Target, a Listeria LXG domain-containing protein (possibly just one domain of it): MKKIFAKSGGNLSGSEKIFLDAAEALALTQGMKMTIQYDMNELQKTYKKAIDNADDLWRDTLKDARTIGTSLSESERLDALASGGATEASIRTKPKAKYQKKLTKLTAIQKEYDELINNIKHAIAEQLQNDQELAQQIGSA

Starting design, a 71-residue minibinder: LRLRAFRRRIARAASSSSSSIFRQFYAALYRAGTVYLRRIDSIIDDDDDDDDDEDEEILRKVREFLREIRR

The site is helical. The target offers a hydrophobic strip, including Leu28, Met32, Ile36, Met40, Ile109, Tyr113 and Ile120, bordered by charged residues such as Glu24, Asp39, Lys102 and Glu112. The binder lays its second helix along this strip, flanked by its first and third. All structures and binding outcomes here are computed, not measured at the bench. Edited residues are always the binder's, and the residues they touch are the target's.

The first mutant is p.Val35Lys/p.Arg71Lys. Val35 grazes Tyr113, and the terminal Arg71 rests on Glu126. Honestly, the prediction looks like a large step backward. Neither lysine finds a steady partner, and the binder's Arg63 loses its salt bridge to target Glu112. A charge beside the hydrophobic strip may be costly, though either edit could be responsible.

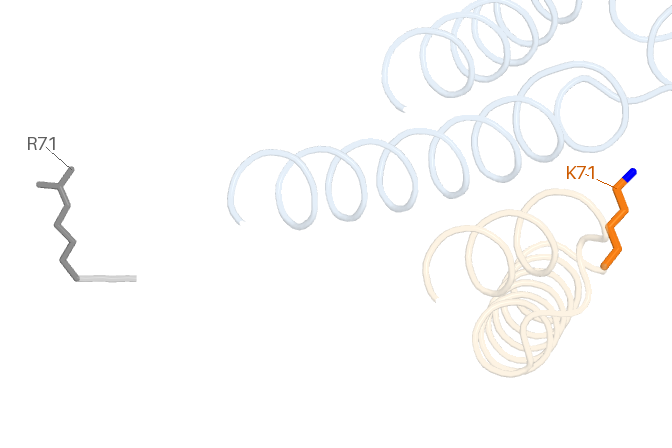
Close-up of p.Arg71Lys with the old binder laid onto the new pose, old side chain gray and new one orange; no target residue (blue in close-ups) is near enough to draw. Only one of the repeated predictions is pictured each time, with dashes for its possible hydrogen bonds; the text goes by what most predictions agree on, which may be fewer bonds.

Next is p.Leu3Met/p.Phe22Trp/p.Tyr36Leu. In helix 1, Leu3 touches Met32, Thr35 and Ile36. In helix 2, Phe22 covers Asp21, Ala22 and Ala25, while Tyr36 meets Ile36, Met40, Ile109 and Tyr113. The binder is predicted to hold tighter, and this becomes the best design so far. Met3 lets go of Ile36, Trp22 also reaches Ile124 and Gln127, and Leu36 keeps Ile36 and Tyr113 while the binder's Ile40 takes over Met40. A broader ring at 22 and a smaller side chain at 36 may fit better, but the credit is shared.

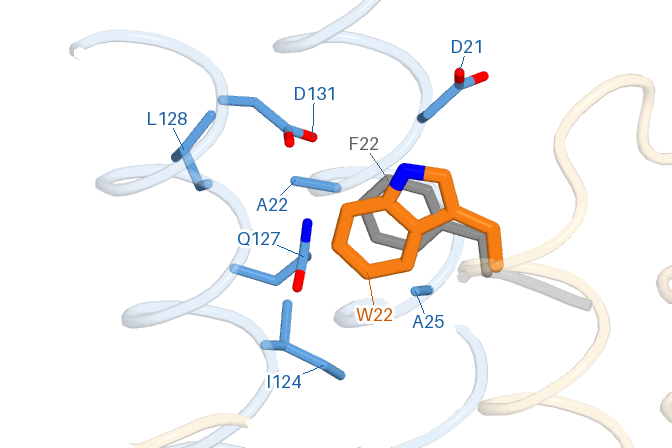
p.Phe22Trp among target Asp21, Ala22, Ala25, Ile124 and Gln127.

In p.Asp45Asn/p.Arg70Ser, Asp45 has no steady partner, and Arg70 in helix 3 leans on His122 and Glu126. The modelled interaction is strengthened, so both edits join the best design so far. Asn45 still has no partner, and Ser70 only skims His122, Ala123 and Glu126. The contacts do not explain the gain.

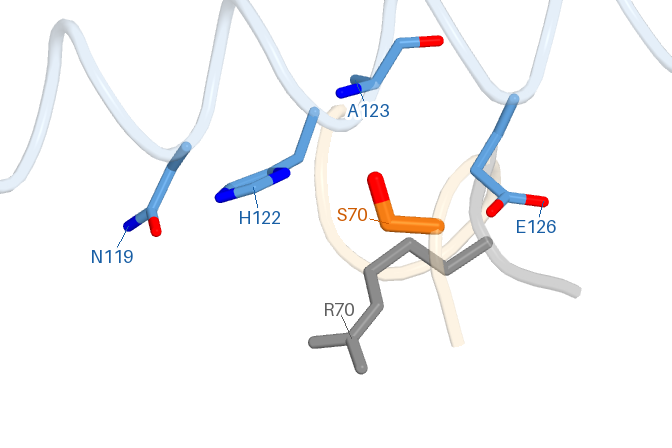
p.Arg70Ser beside target Asn119, His122, Ala123 and Glu126.

The p.Arg9Lys/p.Ala13Lys mutant alters helix 1, where Arg9 lies against Leu28 and Ala13 brushes Glu24 and Leu28. It looks like a wash in the prediction and is not kept. Both lysines touch Leu28, and Lys13 forms a salt bridge with Glu24. Water may compete well for an ion pair at the edge of the site.

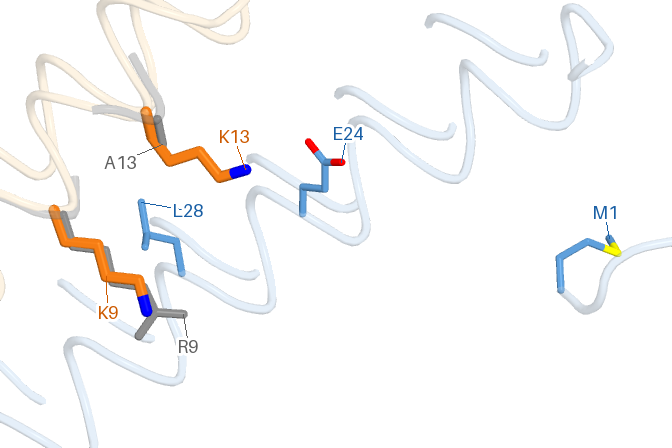
p.Arg9Lys/p.Ala13Lys near target Glu24 and Leu28.

In p.Ser20Pro/p.Ala28Val/p.Gly33Ser, all in helix 2, Ser20 and Ala28 have no steady contacts and Gly33 grazes Met32. Predicted binding is on par with the best design so far, which stands. Val28 reaches Ile120, Pro20 has no partner and Ser33 still grazes Met32. The binder's Tyr26 loses its hydrogen bond to the backbone of target Ala25, so gains and losses may cancel.

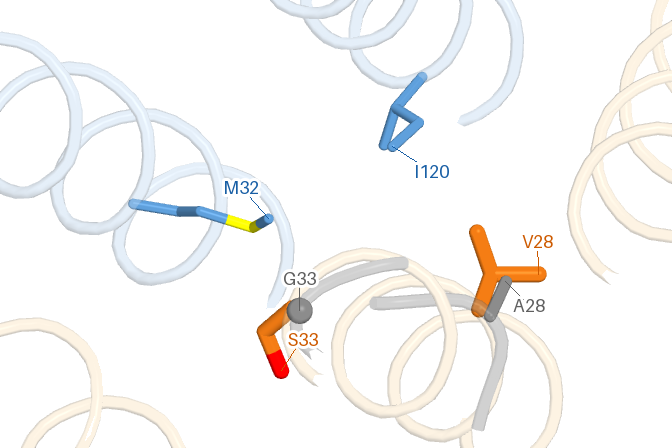
p.Ala28Val/p.Gly33Ser with target Met32 and Ile120.

With p.Tyr26Phe/p.Leu36Phe, the outgoing Tyr26 covers Glu24, Ala25 and Leu28 and makes that backbone hydrogen bond, while Leu36 sits on Ile36 and Tyr113. The computed interaction is weakened. Phe26 keeps the packing but has no hydroxyl to donate, and Phe36 adds Asp39, Met40 and Ile109. The missing bond or crowding at 36 could outweigh the extra contacts.

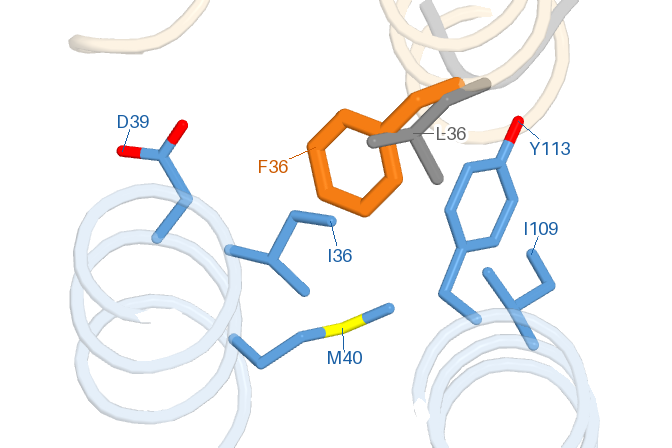
p.Leu36Phe against target Ile36, Asp39, Met40, Ile109 and Tyr113.

The p.Ile10Met/p.Tyr26Ala/p.Arg63Trp mutant replaces Ile10, which skims Met32, the Tyr26 ring over Ala25 and Leu28, and Arg63, which pairs with Glu112. The prediction is a large setback. Met10 settles on Met32 and Trp63 meets Glu115, Leu116 and Asn119, but Ala26 hardly reaches Leu28. The new packing probably cannot repay the lost ring, hydrogen bond and salt bridge.

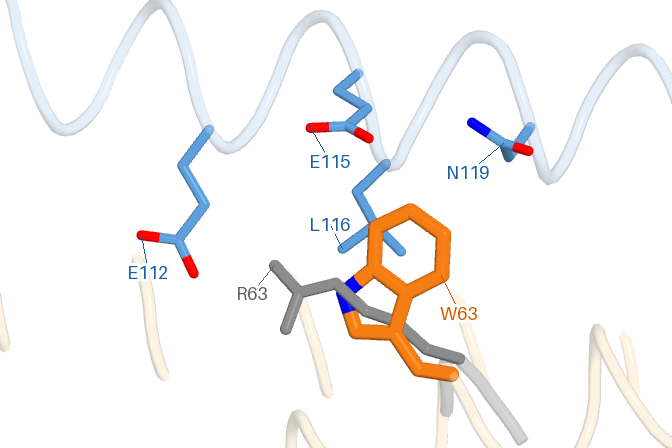
p.Arg63Trp beside target Glu112, Glu115, Leu116 and Asn119.

In p.Arg9Lys/p.Ala13Lys/p.Asp53Glu, Arg9 and Ala13 again start by Leu28, and Asp53 in helix 3 has no steady partner. The binder is expected to match the best design so far, and the edits are dropped. Lys13 again pairs with Glu24, and Glu53 stays off the target. Set against the lysine pair alone, lengthening this acid appears neutral.

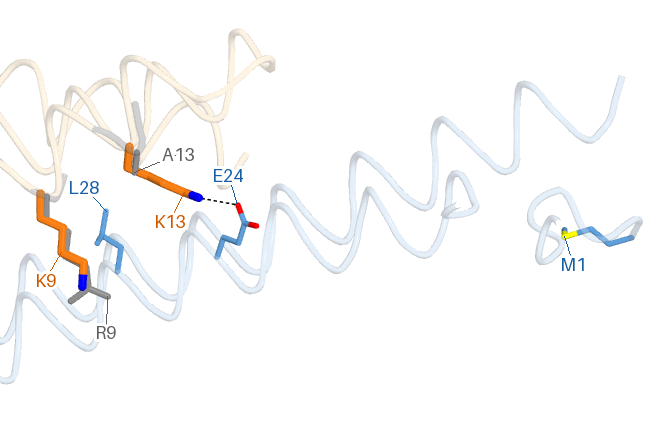
p.Arg9Lys/p.Ala13Lys alongside target Glu24 and Leu28.

In p.Leu1Ala/p.Arg9Trp/p.Leu29Trp, Leu1 touches Asp39, Arg9 touches Leu28, and Leu29 nestles among Thr29, Met32 and Ile120. The predicted interaction is greatly weakened. The complex is too uncertain to read contacts from. Tryptophan may be too bulky for the central position 29, though the other edits could contribute.

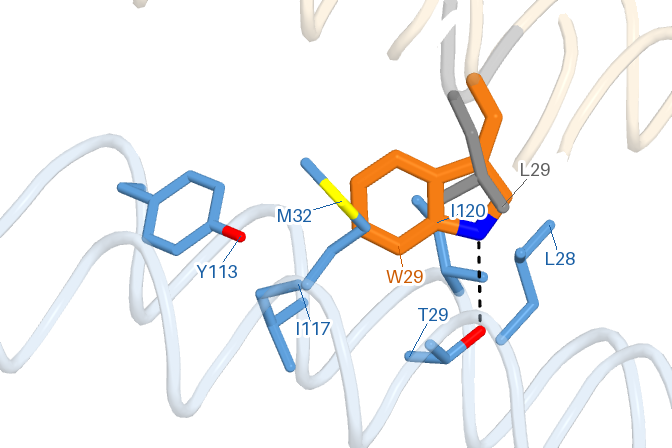
p.Leu29Trp amid target Leu28, Thr29, Met32, Tyr113, Ile117 and Ile120.

The p.Leu36Ile/p.Leu59Gln mutant replaces Leu36, on Ile36 and Tyr113, and Leu59 in helix 3, which brushes Glu112, Tyr113 and Leu116. Honestly, the modelled result is much worse. The binder shifts on the target. Its Ile36 adds target Ile109 but loses the backbone hydrogen bond to Tyr113, and Gln59 only skims Lys94. Branching near the backbone at 36, or polarity at 59, may unsettle the helices.

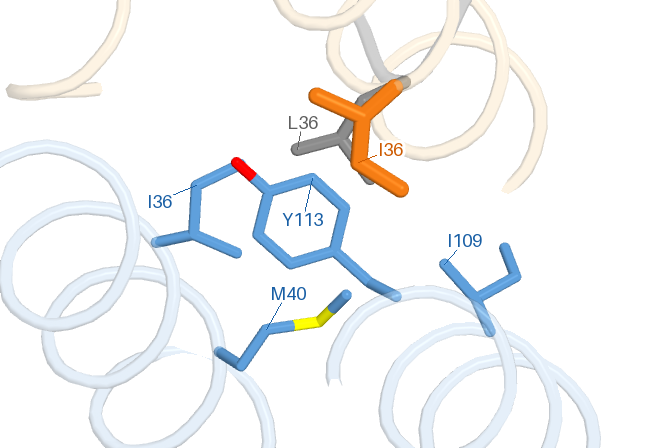
p.Leu36Ile with target Ile36, Met40, Ile109 and Tyr113.

In p.Tyr26Arg/p.Val35Ile/p.Ser70His, Tyr26 is bonded to the Ala25 backbone, Val35 grazes Tyr113, and Ser70 lies loosely by Glu126. The binder is predicted to be far looser than the best design so far. Arg26 pairs with Glu24 and keeps Leu28 but leaves Ala25. His70 hydrogen-bonds to Glu126, and Ile35 adds nothing. These peripheral polar bonds seem a poor trade for the tyrosine's fit.

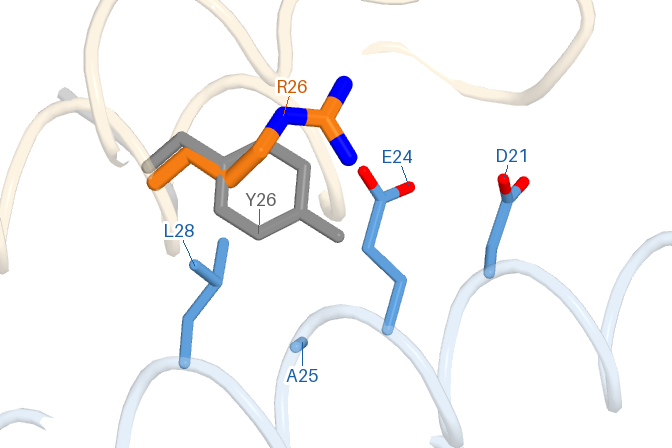
p.Tyr26Arg near target Asp21, Glu24, Ala25 and Leu28.

For p.Met3Phe/p.Ala13Phe, Met3 starts on Met32 and Thr35, and Ala13 just reaches Glu24 and Leu28. The modelled interaction is weakened. Phe3 adds Ile36 and Phe13 covers Glu24 and Leu28, but the binder's Arg9, Phe25 and Leu29 lose target Leu28, Gln127 and Thr29, respectively. Rigid rings on helix 1 may prop the binder away.

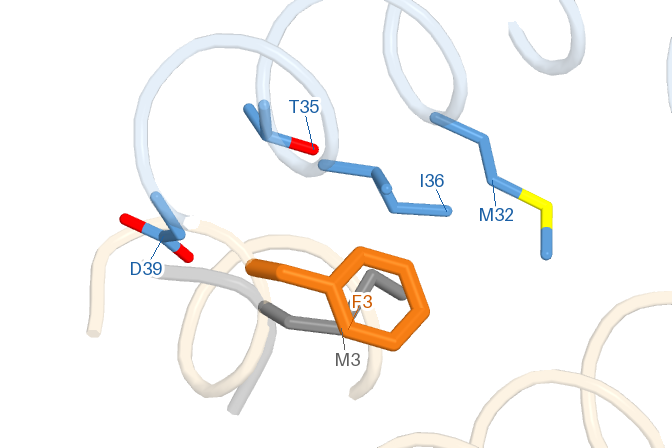
p.Met3Phe against target Met32, Thr35, Ile36 and Asp39.

In p.Phe6Leu/p.Ile40Thr, Phe6 spans Leu28, Gly31, Met32 and Thr35, and Ile40 rests on Met40. The prediction looks like a step backward. Leu6 retains only Met32, and Thr40 scarcely meets Met40 and Leu43. Both edits shrink the hydrophobic cover, and a flat ring probably suits the space over target Gly31, which has no side chain.

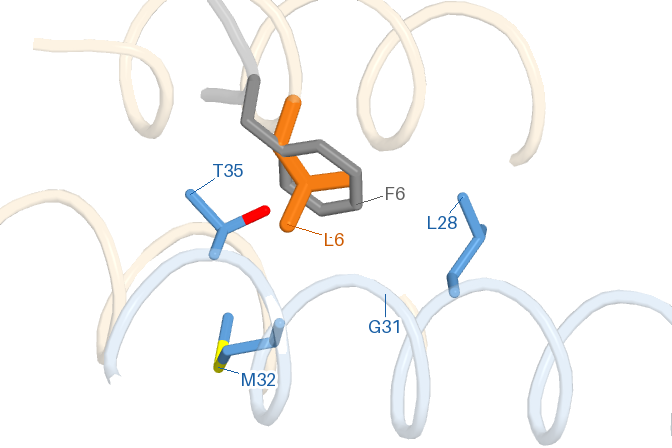
p.Phe6Leu over target Leu28, Gly31, Met32 and Thr35.

With p.Ile21Ala/p.Tyr26Phe/p.Ile69His, the outgoing Ile21 touches Gln127, Tyr26 bonds to Ala25, and Ile69 touches Ala123. Expected binding falls far below the best design so far. Ala21 and His69 make only glancing contacts, and Phe26 again lacks the hydrogen bond. Thinner packing around Ala123 and Gln127 may compound that loss.

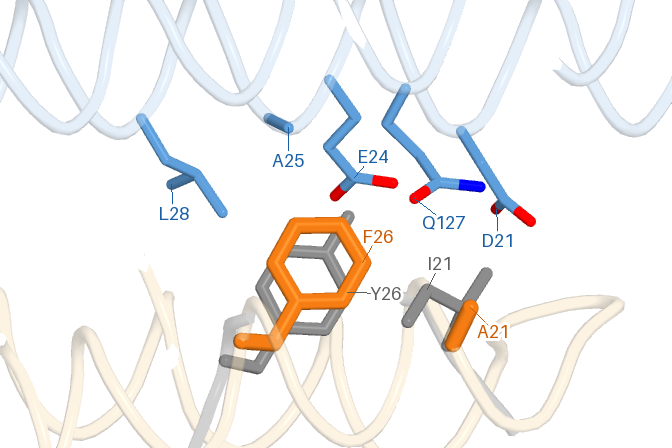
p.Ile21Ala/p.Tyr26Phe with target Asp21, Glu24, Ala25, Leu28 and Gln127.

In p.Arg9Lys/p.Ile21Met/p.Asp46Asn, Arg9 lies on Leu28, Ile21 lies on Gln127, and the loop residue Asp46 forms a salt bridge with Lys102. The computed interaction is weakened. Lys9 and Met21 keep their partners, but Asn46 offers only a hydrogen bond, and the binder's Phe25 slides off target Ala123 and Gln127. Lys9 was tolerated earlier, so the lost charge or Met21 is the likelier cause.

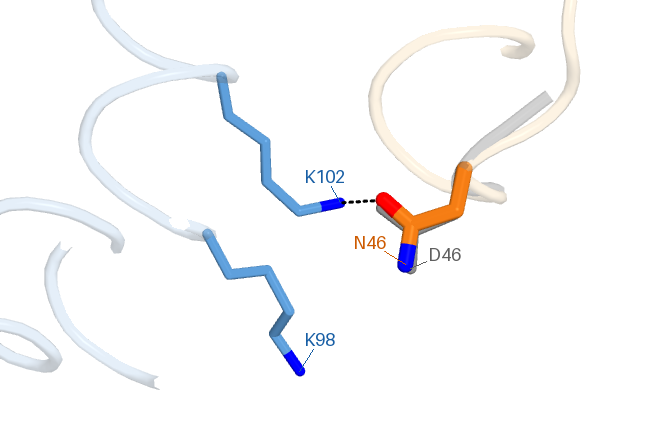
p.Asp46Asn beside target Lys98 and Lys102.

The p.Arg39Tyr/p.Leu59Thr mutant replaces Arg39, which lies along Ile109 and pairs with Glu112, and Leu59, lightly against Glu112, Tyr113 and Leu116. The prediction is a large step backward. Tyr39 keeps only Ile109, Thr59 loses steady contact, and the binder's Asp46 loses its salt bridge. The missing ion pairs may matter, as may a second polar replacement for Leu59.

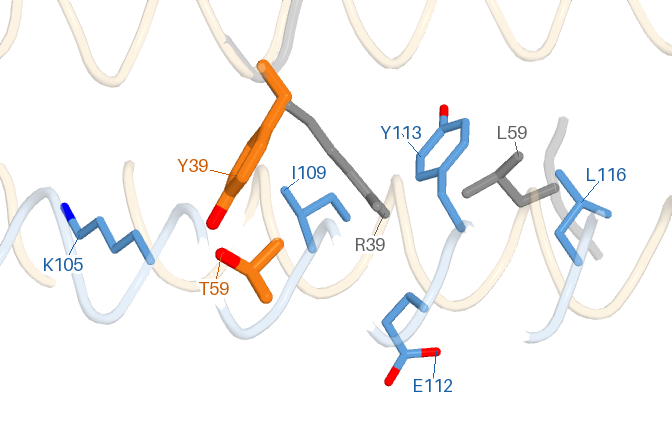
p.Arg39Tyr/p.Leu59Thr near target Lys105, Ile109, Glu112, Tyr113 and Leu116.

The p.Met3Leu/p.Leu36Tyr mutant restores two starting residues, replacing Met3, on Met32 and Thr35, and Leu36, on Ile36 and Tyr113. The binder is predicted to be far looser than the best design so far. Leu3 trades its side-chain partners for Ile36, while Tyr36 moves to Ile109, Tyr113 and Leu116 and loses its backbone hydrogen bond. Trp22 is still present, which suggests that Met3, Leu36 or both matter in their own right.

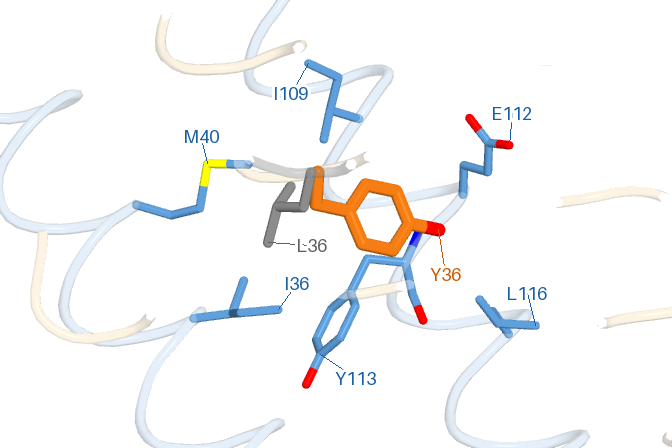
p.Leu36Tyr among target Ile36, Met40, Ile109, Glu112, Tyr113 and Leu116.

The best design overall carries p.Leu3Met/p.Phe22Trp/p.Tyr36Leu/p.Asp45Asn/p.Arg70Ser. Its modelled interface is confident, and its predicted binding is far better than the starting design's.

Final design: LRMRAFRRRIARAASSSSSSIWRQFYAALYRAGTVLLRRIDSIINDDDDDDDDEDEEILRKVREFLREISR

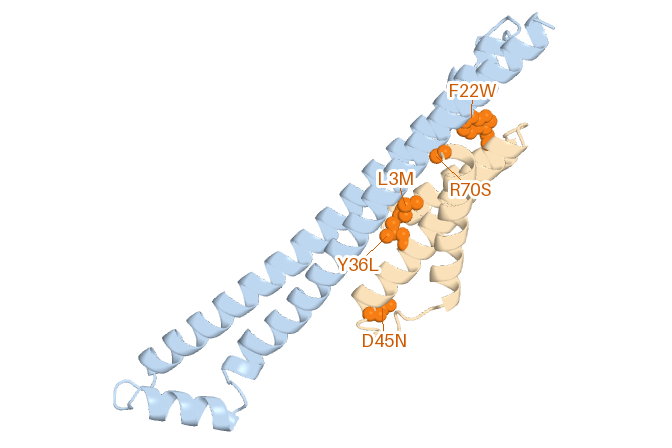
The whole final complex, target pale blue and binder pale orange, with side chains that differ from the start as orange spheres.

For this target, the predictions favor closely fitted hydrophobic side chains along the strip, although grouped edits leave each preference an inference. On the binder, that means flexible Met3 and flat Phe6 around target Met32, and medium-sized Leu29, Leu36 and Ile40 running from target Ile120 to Met40. Binder Trp22, Phe25, Ile21 and Ile69 cover the end formed by target Ala25, Ala123 and Gln127, and binder Tyr26 supplies both a ring and a hydroxyl for target Ala25. At the borders, the predictions favor binder Arg39 and Arg63 facing target Glu112, binder Asp46 facing target Lys102, and a small residue at 70.

They disfavor designs with bulky rings at binder positions 3, 29 or 36, isoleucine at 36, lysine at 35, polar residues at 40 or 59, or anything tried in place of Tyr26. Extra contacts are a poor guide, since neither a new salt bridge to target Glu24 nor broader aromatic packing at 3 or 36 brings a predicted gain.